# Fitting a minibinder to signal peptidase I

How can a helical protein grip a surface made mostly of loops? This site on an actinomycete signal peptidase I mixes positive charges, aromatic rings and exposed backbone, so a binder must provide polar partners and nonpolar packing close together.

Target sequence: MRLLDHPRVSTGNAGDGQFDAHRGWFIGPYWAQDAGLRSTKDIEVKWSSHVAGAERAPAAAYQNFVSLAVLVTGTFRFTFPGEALDEVLLRERGDYVIYGPEVPHSWKAVEDSIVITVRWPG

Starting binder, 68 residues: SEQRKREIRAELARNDREIDALDSYGAAAARVILKEPGKNFTNEEVLELKIAIYHRMVELFAELKRLN

Predicted starting complex, target first:
């Protein structure tokens, strides 16, 4: 992917290895200002690839974020321990789950999956 | 050297756990990481700590690539 040398337009590939040092967060506050539009405190966007069987354990609860997970490909399961809620299964491209700050969550990739995560102060 | 590579990988793993803790526990994790048990860290201070850790990780990744 060619990067544009333009102050107001930028392009790239979210899955590029250059974002590995930022744990896949290709947009967010972790980038120096020379990353341009990708450096912002307003929102964080992550591209994640997971092999089948990969999981988040133990559950986490992010203190200050509304979080959105959108399935790009594969099959991905979220659980919300302590909530009176059945698991949420993302199985079609575009399926999503959104959850608030301090909501405990865990997940498992039922098959090789790619997920976009977006989070912002809530 | 292989010893330096092992040191870098260990530090990266530690930094990864620190980021996870800051996402989950905010100020409580900051107090542990910075060894300031009585300090009331603001959300902005927690964010600045995360930014500092990511900057360190970028440096370590770059050094690791140069050693390979």
């Amino acid at each position: 992917m060619r990067l544009l040398d333009h102050p107001r337009v930028s392009t790239g590939n979210a899955g590029d290895g250059q974002f590995d040092a930022h744990r896949g967060w290709f947009i967010g506050p972790y980038w120096a200002q020379d990353a341009g539009l990708r450096s912002t405190k307003d929102i964080e966007v992550k591209w994640s690839s997971h092999v089948a069987g990969a999981e988040r354990a133990p559950a986490a609860a992010y203190q200050n974020f509304v979080s959105l997970a959108v399935l790009v490909t594969g099959t991905f399961r979220f659980t919300f321990p302590g909530e009176a809620l059945d698991e949420v299964l993302l199985r079609e491209r575009g399926d999503y789950v959104i959850y608030g700050p301090e909501v405990p969550h865990s997940w498992k990739a039922v098959e090789d999956s790619i997920v976009i995560t977006v989070r912002w102060p809530g | 050297s292989e010893q330096r590579k092992r040191e870098i990988r260990a530090e990266l793993a530690r930094n990864d756990r620190e980021i996870d803790a800051l996402d989950s526990y905010g100020a409580a994790a900051a107090r542990v990481i910075l060894k300031e048990p009585g300090k009331n860290f603001t959300n902005e201070e927690v964010l600045e700590l995360k930014i500092a850790i990511y900057h360190r990780m970028v440096e370590l990744f770059a050094e690791l690539k140069r050693l390979n």

All structures and outcomes here are inferred from computer predictions, not measured. Each step mutates the binder and is compared with the current lead, the best design so far.

## Ile51Phe

Ile51, on the binder's third helix, rests against target Pro29 and Tyr30. What happens to binding with Ile51Phe?

Prediction: It falls sharply. No reliable pose emerges, perhaps because the rigid ring fits poorly here.

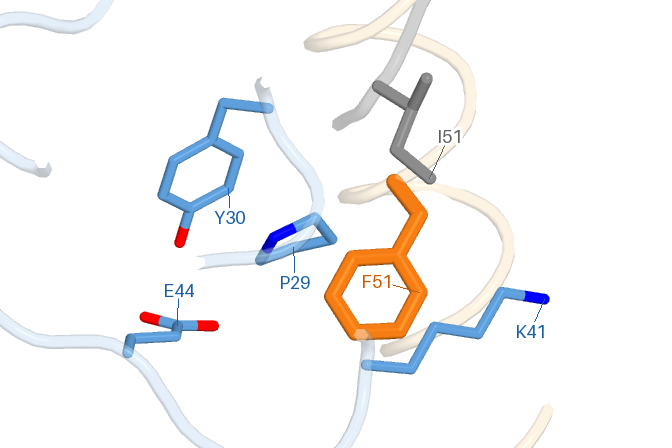
Ile51Phe near target Pro29 and Tyr30, with the old side chain gray, the new one orange and target residues blue. These views use one predicted model apiece and draw its polar contacts as dashes; a bond that most other predictions lack is treated as absent in the text.

## Ile51Tyr

Is Ile51Tyr, at that same contact, harmful or helpful to the complex?

Prediction: Harmful. Tyrosine keeps both partners, but binder Leu47 leaves target Pro29 and Lys41, and binder Asp23 loses its salt bridge to target Arg119. Despite new contacts along the first helix, a ring seems to unsettle the fit.

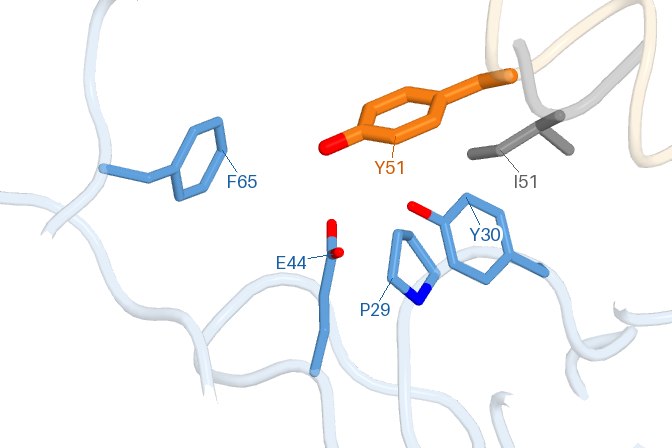
Ile51Tyr beside target Pro29 and Tyr30.

## His55Phe

His55, a turn further along, has no stable target contact. Would His55Phe help or hurt?

Prediction: Neither, really. Phenylalanine meets target Trp31 and Ala32, while binder Asp20 loses its salt bridge to target Arg56, possibly offsetting the gain. The mutation is not kept.

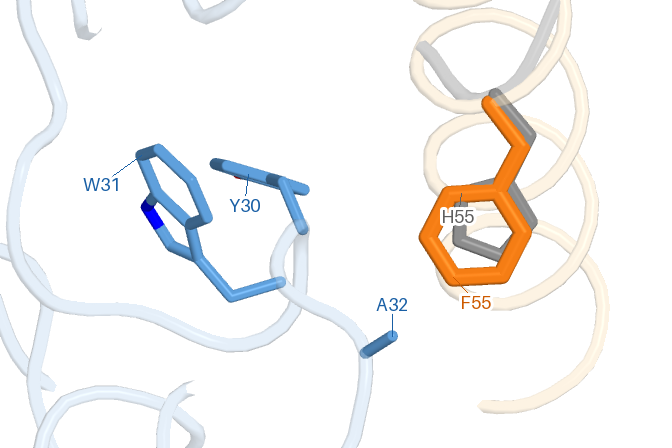
His55Phe near target Trp31 and Ala32.

## Ser24Trp

Ser24, on the first helix, grazes target Arg56 and the stretch from Ala60 to Gln63. How does binding respond to Ser24Trp?

Prediction: It stays about level. Tryptophan lies against target Arg56, Ala60 and Tyr62, but the Arg56 salt bridge goes, as does binder Lys50's packing on target Tyr30. This apparent trade leaves the lead unchanged.

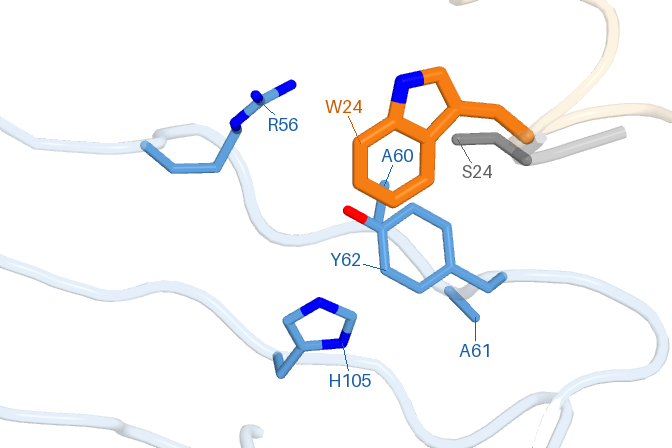
Ser24Trp near target Arg56, Ala60 and Tyr62.

## Val58Ile

Third-helix Val58 just reaches target Ala21 and His22. Is Val58Ile harmful or helpful?

Prediction: Harmful. Isoleucine sits more fully against both, so the contacts do not explain the decline.

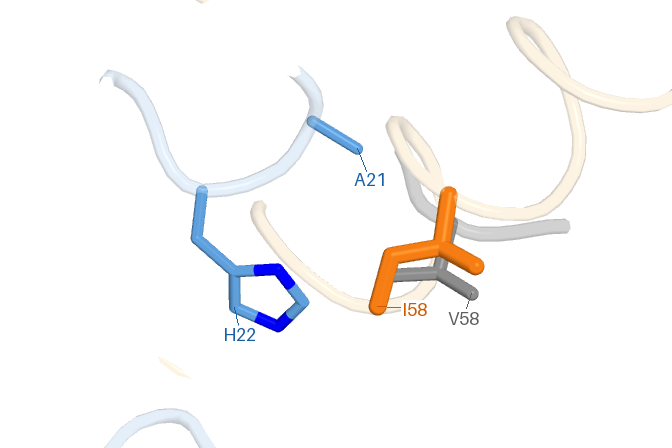
Val58Ile beside target Ala21 and His22.

## Asp16Gln, Ile19Glu and Ile51Phe

On the first helix, Asp16 pairs with target Arg23 and Ile19 leans against it; Ile51 touches target Pro29 and Tyr30. Would Asp16Gln, Ile19Glu and Ile51Phe help or hurt?

Prediction: Hurt badly, with no dependable pose. Ile51Phe does this alone, so little can be learned about its companions.

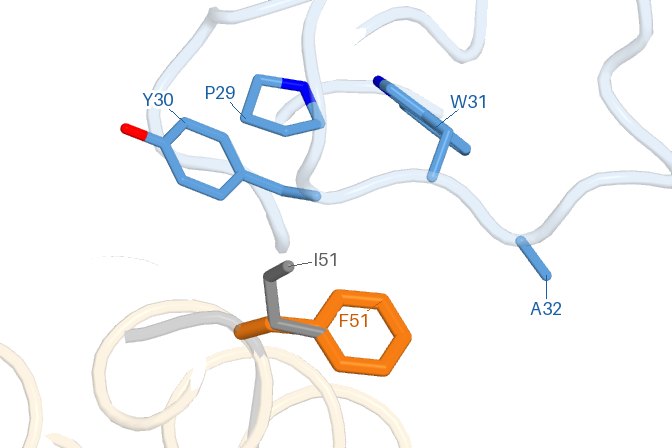
Ile51Phe, laid onto the earlier design's pose, near target Pro29 and Tyr30.

## Ala27Pro, Lys50Val and Val58Tyr

Second-helix Ala27 has no steady partner. Lys50 packs against and hydrogen-bonds to target Tyr30, near the like charge of Arg119, while Val58 brushes target Ala21 and His22. What do Ala27Pro, Lys50Val and Val58Tyr do to binding?

Prediction: It drops steeply. Proline meets target Tyr62, tyrosine meets His22 and Trp31, and valine touches Tyr30 without the hydrogen bond. The pose shifts, losing the Arg119 salt bridge and binder Leu47's contacts. No single mutation can be blamed.

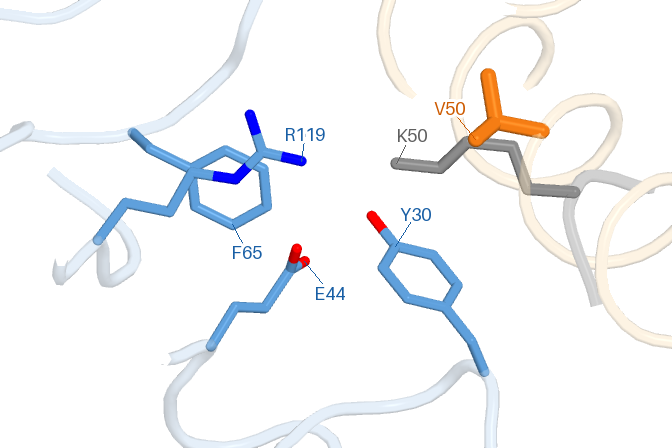
Lys50Val near target Tyr30 and Arg119.

## Met57Arg

Third-helix Met57 makes only glancing contact with target Ala21. Is Met57Arg harmful or helpful?

Prediction: Helpful, and this becomes the current lead. Arginine hydrogen-bonds to the backbone of target Ala21 and lies along target Arg23. Its long reach and hydrogen-donating tip probably suit this loop, outweighing the loss of binder Asp20's bridge to target Arg56.

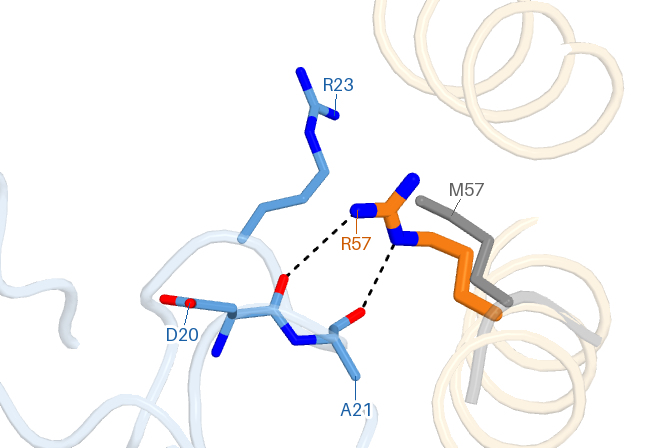
Met57Arg beside target Ala21 and Arg23.

## Asp23Ser, Glu48Lys and Phe61Arg

Binder Asp23 pairs with target Arg119, touches Tyr62 and shares a backbone hydrogen bond with Gln63. On the third helix, Glu48 pairs with target Lys41, and Phe61 covers target Asp20 and Ala21. Would Asp23Ser, Glu48Lys and Phe61Arg help or hurt?

Prediction: Hurt greatly. Serine keeps the packing and backbone bond, and arginine keeps phenylalanine's partners, but both salt bridges vanish. Removing acids and adding positive charge plausibly suits this basic surface poorly.

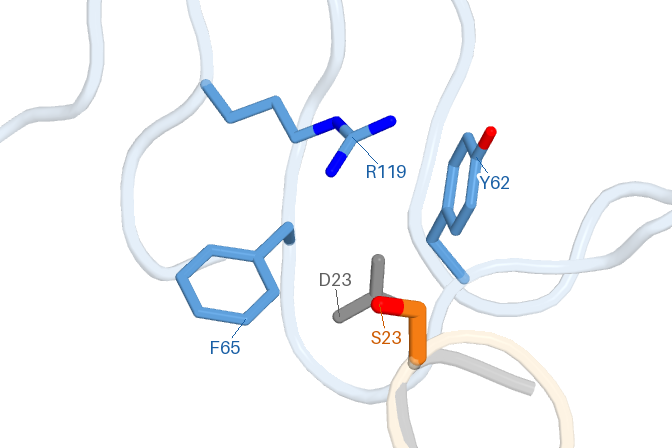
Asp23Ser near target Tyr62 and Arg119.

## Arg57Phe

Arg57 bonds to target Ala21's backbone and rests on target Arg23. What happens to binding with Arg57Phe?

Prediction: It decreases sharply. The ring still touches Arg23 but cannot donate the hydrogen bond, a likely part of the cost.

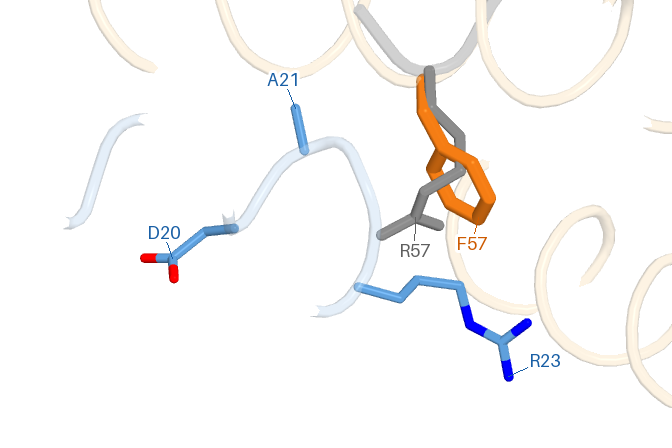
Arg57Phe near target Ala21 and Arg23.

## Val58Ala

Val58 still lightly touches target Ala21 and His22. Is Val58Ala harmful or helpful?

Prediction: Harmful. Alanine keeps that faint contact, and the first helix even gains interactions with target Arg56. Since isoleucine also fares worse, valine's size may suit this spot, though the contacts do not show why.

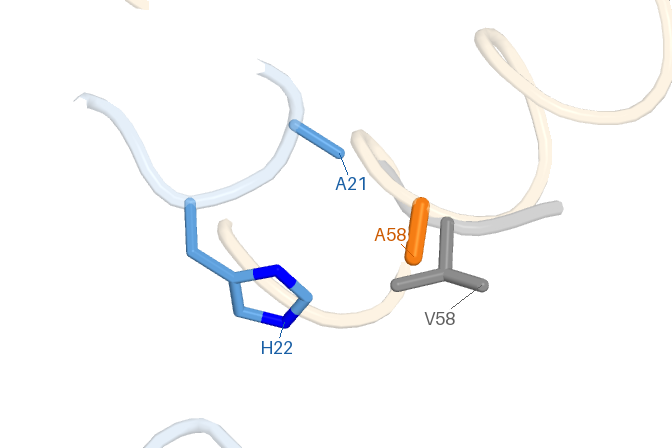
Val58Ala beside target Ala21 and His22.

## Asn15Gln, Ser24Ala and His55Phe

First-helix Asn15 and third-helix His55 lack steady partners, and Ser24 skims target Ala60 through Gln63. Would Asn15Gln, Ser24Ala and His55Phe help or hurt?

Prediction: Help, and all three join Arg57 in the current lead. Phenylalanine settles against target Trp31 and Ala32, alanine grazes Ala61 and Gln63, and glutamine stays clear. Binder Arg57 now sits near target Arg23's like charge. Nonpolar packing and helix-favoring residues may contribute, but His55Phe alone is neutral in the starting design, so the credit stays with the group.

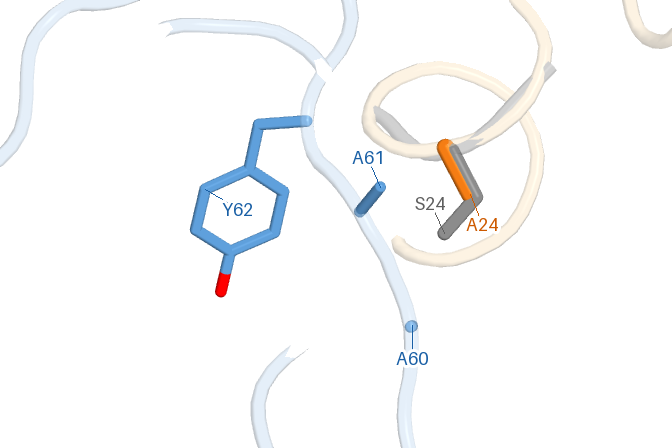
Ser24Ala near target Ala60, Ala61 and Tyr62.

## Leu47Ala, Tyr54Met and Phe55Met

Along the third helix, Leu47 touches target Pro29 and Lys41, Tyr54 touches His22, Arg23 and Tyr30, and Phe55 touches Trp31 and Ala32. How does binding respond to Leu47Ala, Tyr54Met and Phe55Met?

Prediction: It decreases. Alanine loses contact, Met54 adds target Trp25 and a backbone bond with His22, and Met55 exchanges Trp31 for Tyr30. Binder Asp23 and Glu44 lose their bridges to target Arg119 and Lys41, suggesting that the repacking disturbs the charge pairs.

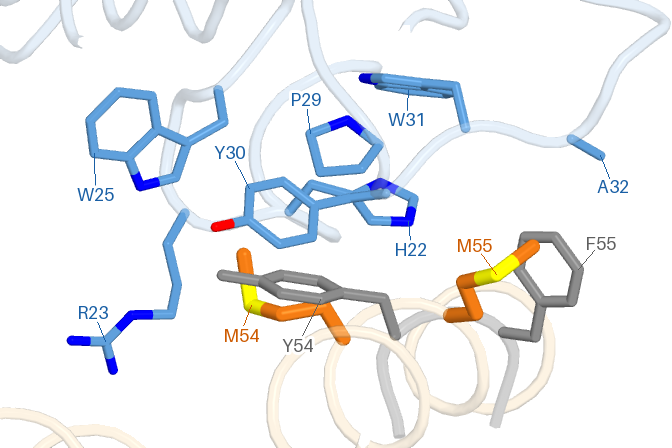
Tyr54Met and Phe55Met near target His22, Arg23, Trp25, Tyr30 and Ala32.

## Asp16Leu, Arg57Gln and Phe61Trp

Asp16 pairs with target Arg23, Arg57 bonds to target Ala21, and Phe61 covers target Asp20 and Ala21. Are Asp16Leu, Arg57Gln and Phe61Trp harmful or helpful?

Prediction: Very harmful. Tryptophan keeps the same partners, but leucine offers Arg23 only packing, and the shorter glutamine loses the backbone bond. Binder Ile19 and Tyr54 also leave Arg23, so the hold on this loop probably loosens.

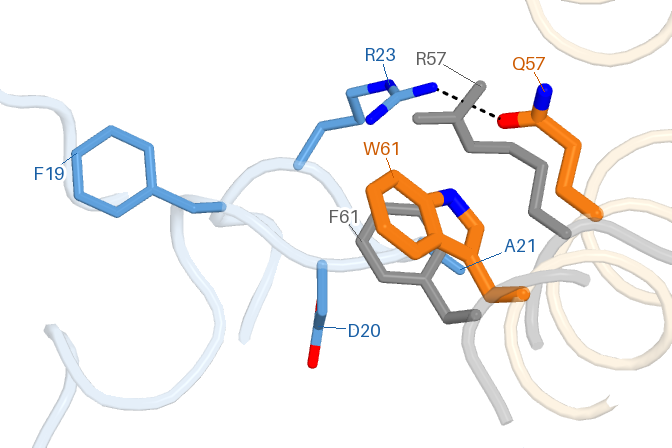
Phe61Trp and Arg57Gln near target Asp20, Ala21 and Arg23.

## Asp16Ala, Glu48Asn and Ile51Val

Asp16 and Glu48 form salt bridges with target Arg23 and Lys41, and Ile51 now rests on target Pro29 alone. Would Asp16Ala, Glu48Asn and Ile51Val help or hurt?

Prediction: Neither, really, and the lead stands. Both bridges go, along with binder Glu44's, while valine touches target Tyr30 and binder Arg57 gains packing on target Ala21. These charge pairs may be dispensable, or the new packing may compensate.

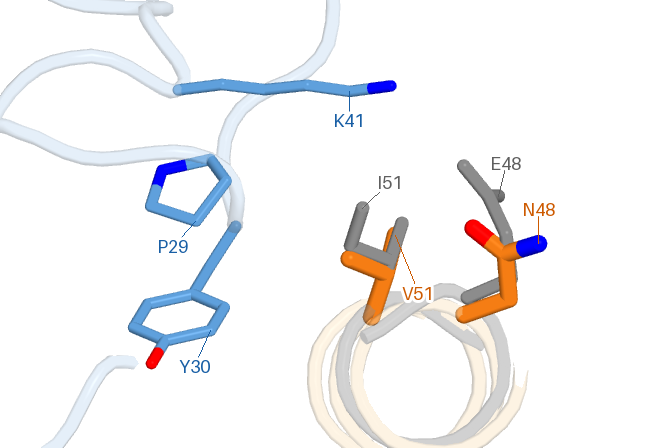
Ile51Val and Glu48Asn near target Pro29, Tyr30 and Lys41.

## Leu47Met, Ile51Pro and Phe61Ala

Leu47 and Ile51 share target Pro29, Leu47 also touches Lys41, and Phe61 covers target Asp20 and Ala21. What do Leu47Met, Ile51Pro and Phe61Ala do to binding?

Prediction: It falls steeply. Methionine moves to target Asn64 and Phe65, proline touches Pro29 and Tyr30, and alanine hardly reaches Ala21. Binder Asp23 loses its polar links. Proline may distort the helix, though its effect is not isolated.

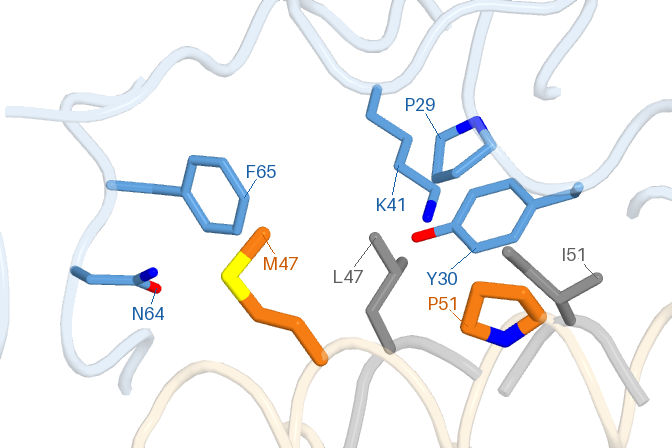
Leu47Met and Ile51Pro near target Pro29, Tyr30, Asn64 and Phe65.

## Asp16Glu, Lys50Tyr and Arg57Tyr

Asp16 pairs with target Arg23, while Lys50 and Arg57 hydrogen-bond to target Tyr30 and Ala21. Are Asp16Glu, Lys50Tyr and Arg57Tyr harmful or helpful?

Prediction: Strongly harmful. Tyr50 rests on Tyr30 and bonds to target Arg119, removing a like-charge pairing. However, glutamate loses the salt bridge, and Tyr57 touches Ala21 without bonding to it. Given the Arg57Phe result, losing arginine is a likely contributor.

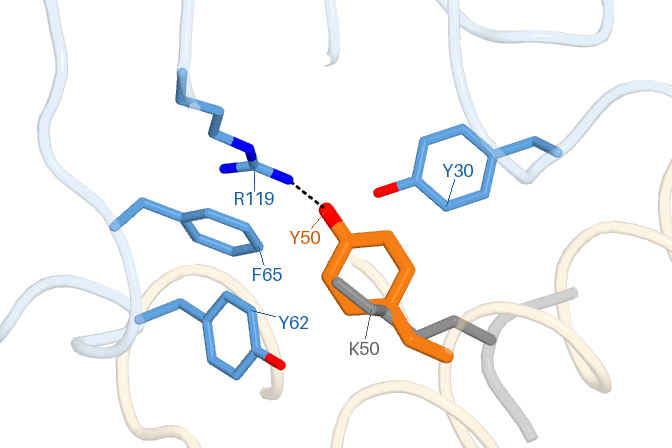
Lys50Tyr near target Tyr30 and Arg119.

## Arg57Ile

Arg57 bonds to target Ala21 while lying against the similarly charged target Arg23. Would Arg57Ile help or hurt?

Prediction: Hurt greatly. Isoleucine merely packs against Ala21, and binder Phe61 slips off target Asp20. Arginine's reach and hydrogen bond appear worth more than relief from charge repulsion.

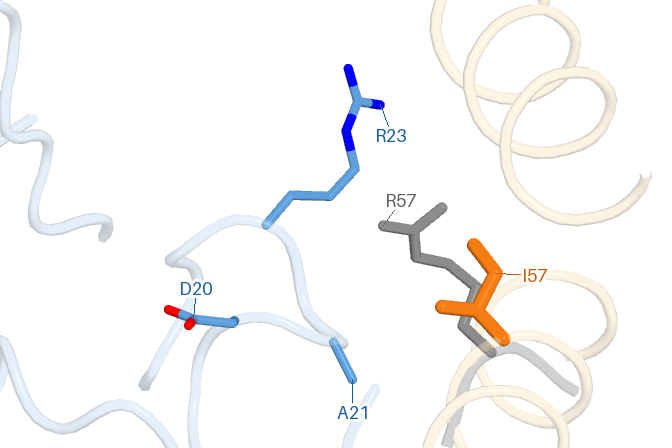
Arg57Ile near target Asp20, Ala21 and Arg23.

## What does this target want from a binder?

The best design carries Asn15Gln, Ser24Ala, His55Phe and Met57Arg. It has a confidently modelled interface and is predicted to bind far better than the start.

Final binder: SEQRKREIRAELARQDREIDALDAYGAAAARVILKEPGKNFTNEEVLELKIAIYFRRVELFAELKRLN

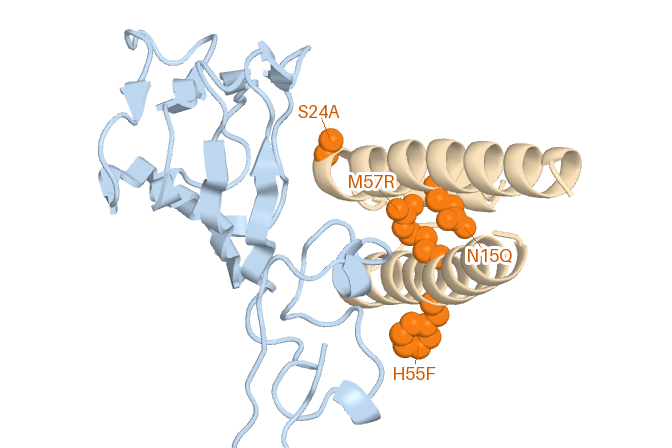
The final complex, with the target pale blue, the binder pale orange and the changed side chains as orange spheres.

The predictions most clearly favor arginine at binder position 57, donating a hydrogen bond to target Ala21's backbone. They also prefer a modest aliphatic residue at 51, beside target Pro29, and valine at 58.

Binder Leu47, Tyr54, Phe55 and Phe61 provide further packing, and Lys50 bonds to target Tyr30. Binder Asp16 and Asp20 pair with target Arg23, Asp23 with Arg119, and Glu44 and Glu48 with Lys41. Their individual worth is uncertain: every variant losing the Arg119 bridge fares worse, whereas the Asp16 and Lys41 bridges can be lost in one roughly neutral combination.

The predictions argue against rings at 51, nonpolar replacements for Arg57 and, less certainly, proline within the third helix. Extra contact alone does not reliably improve computed binding.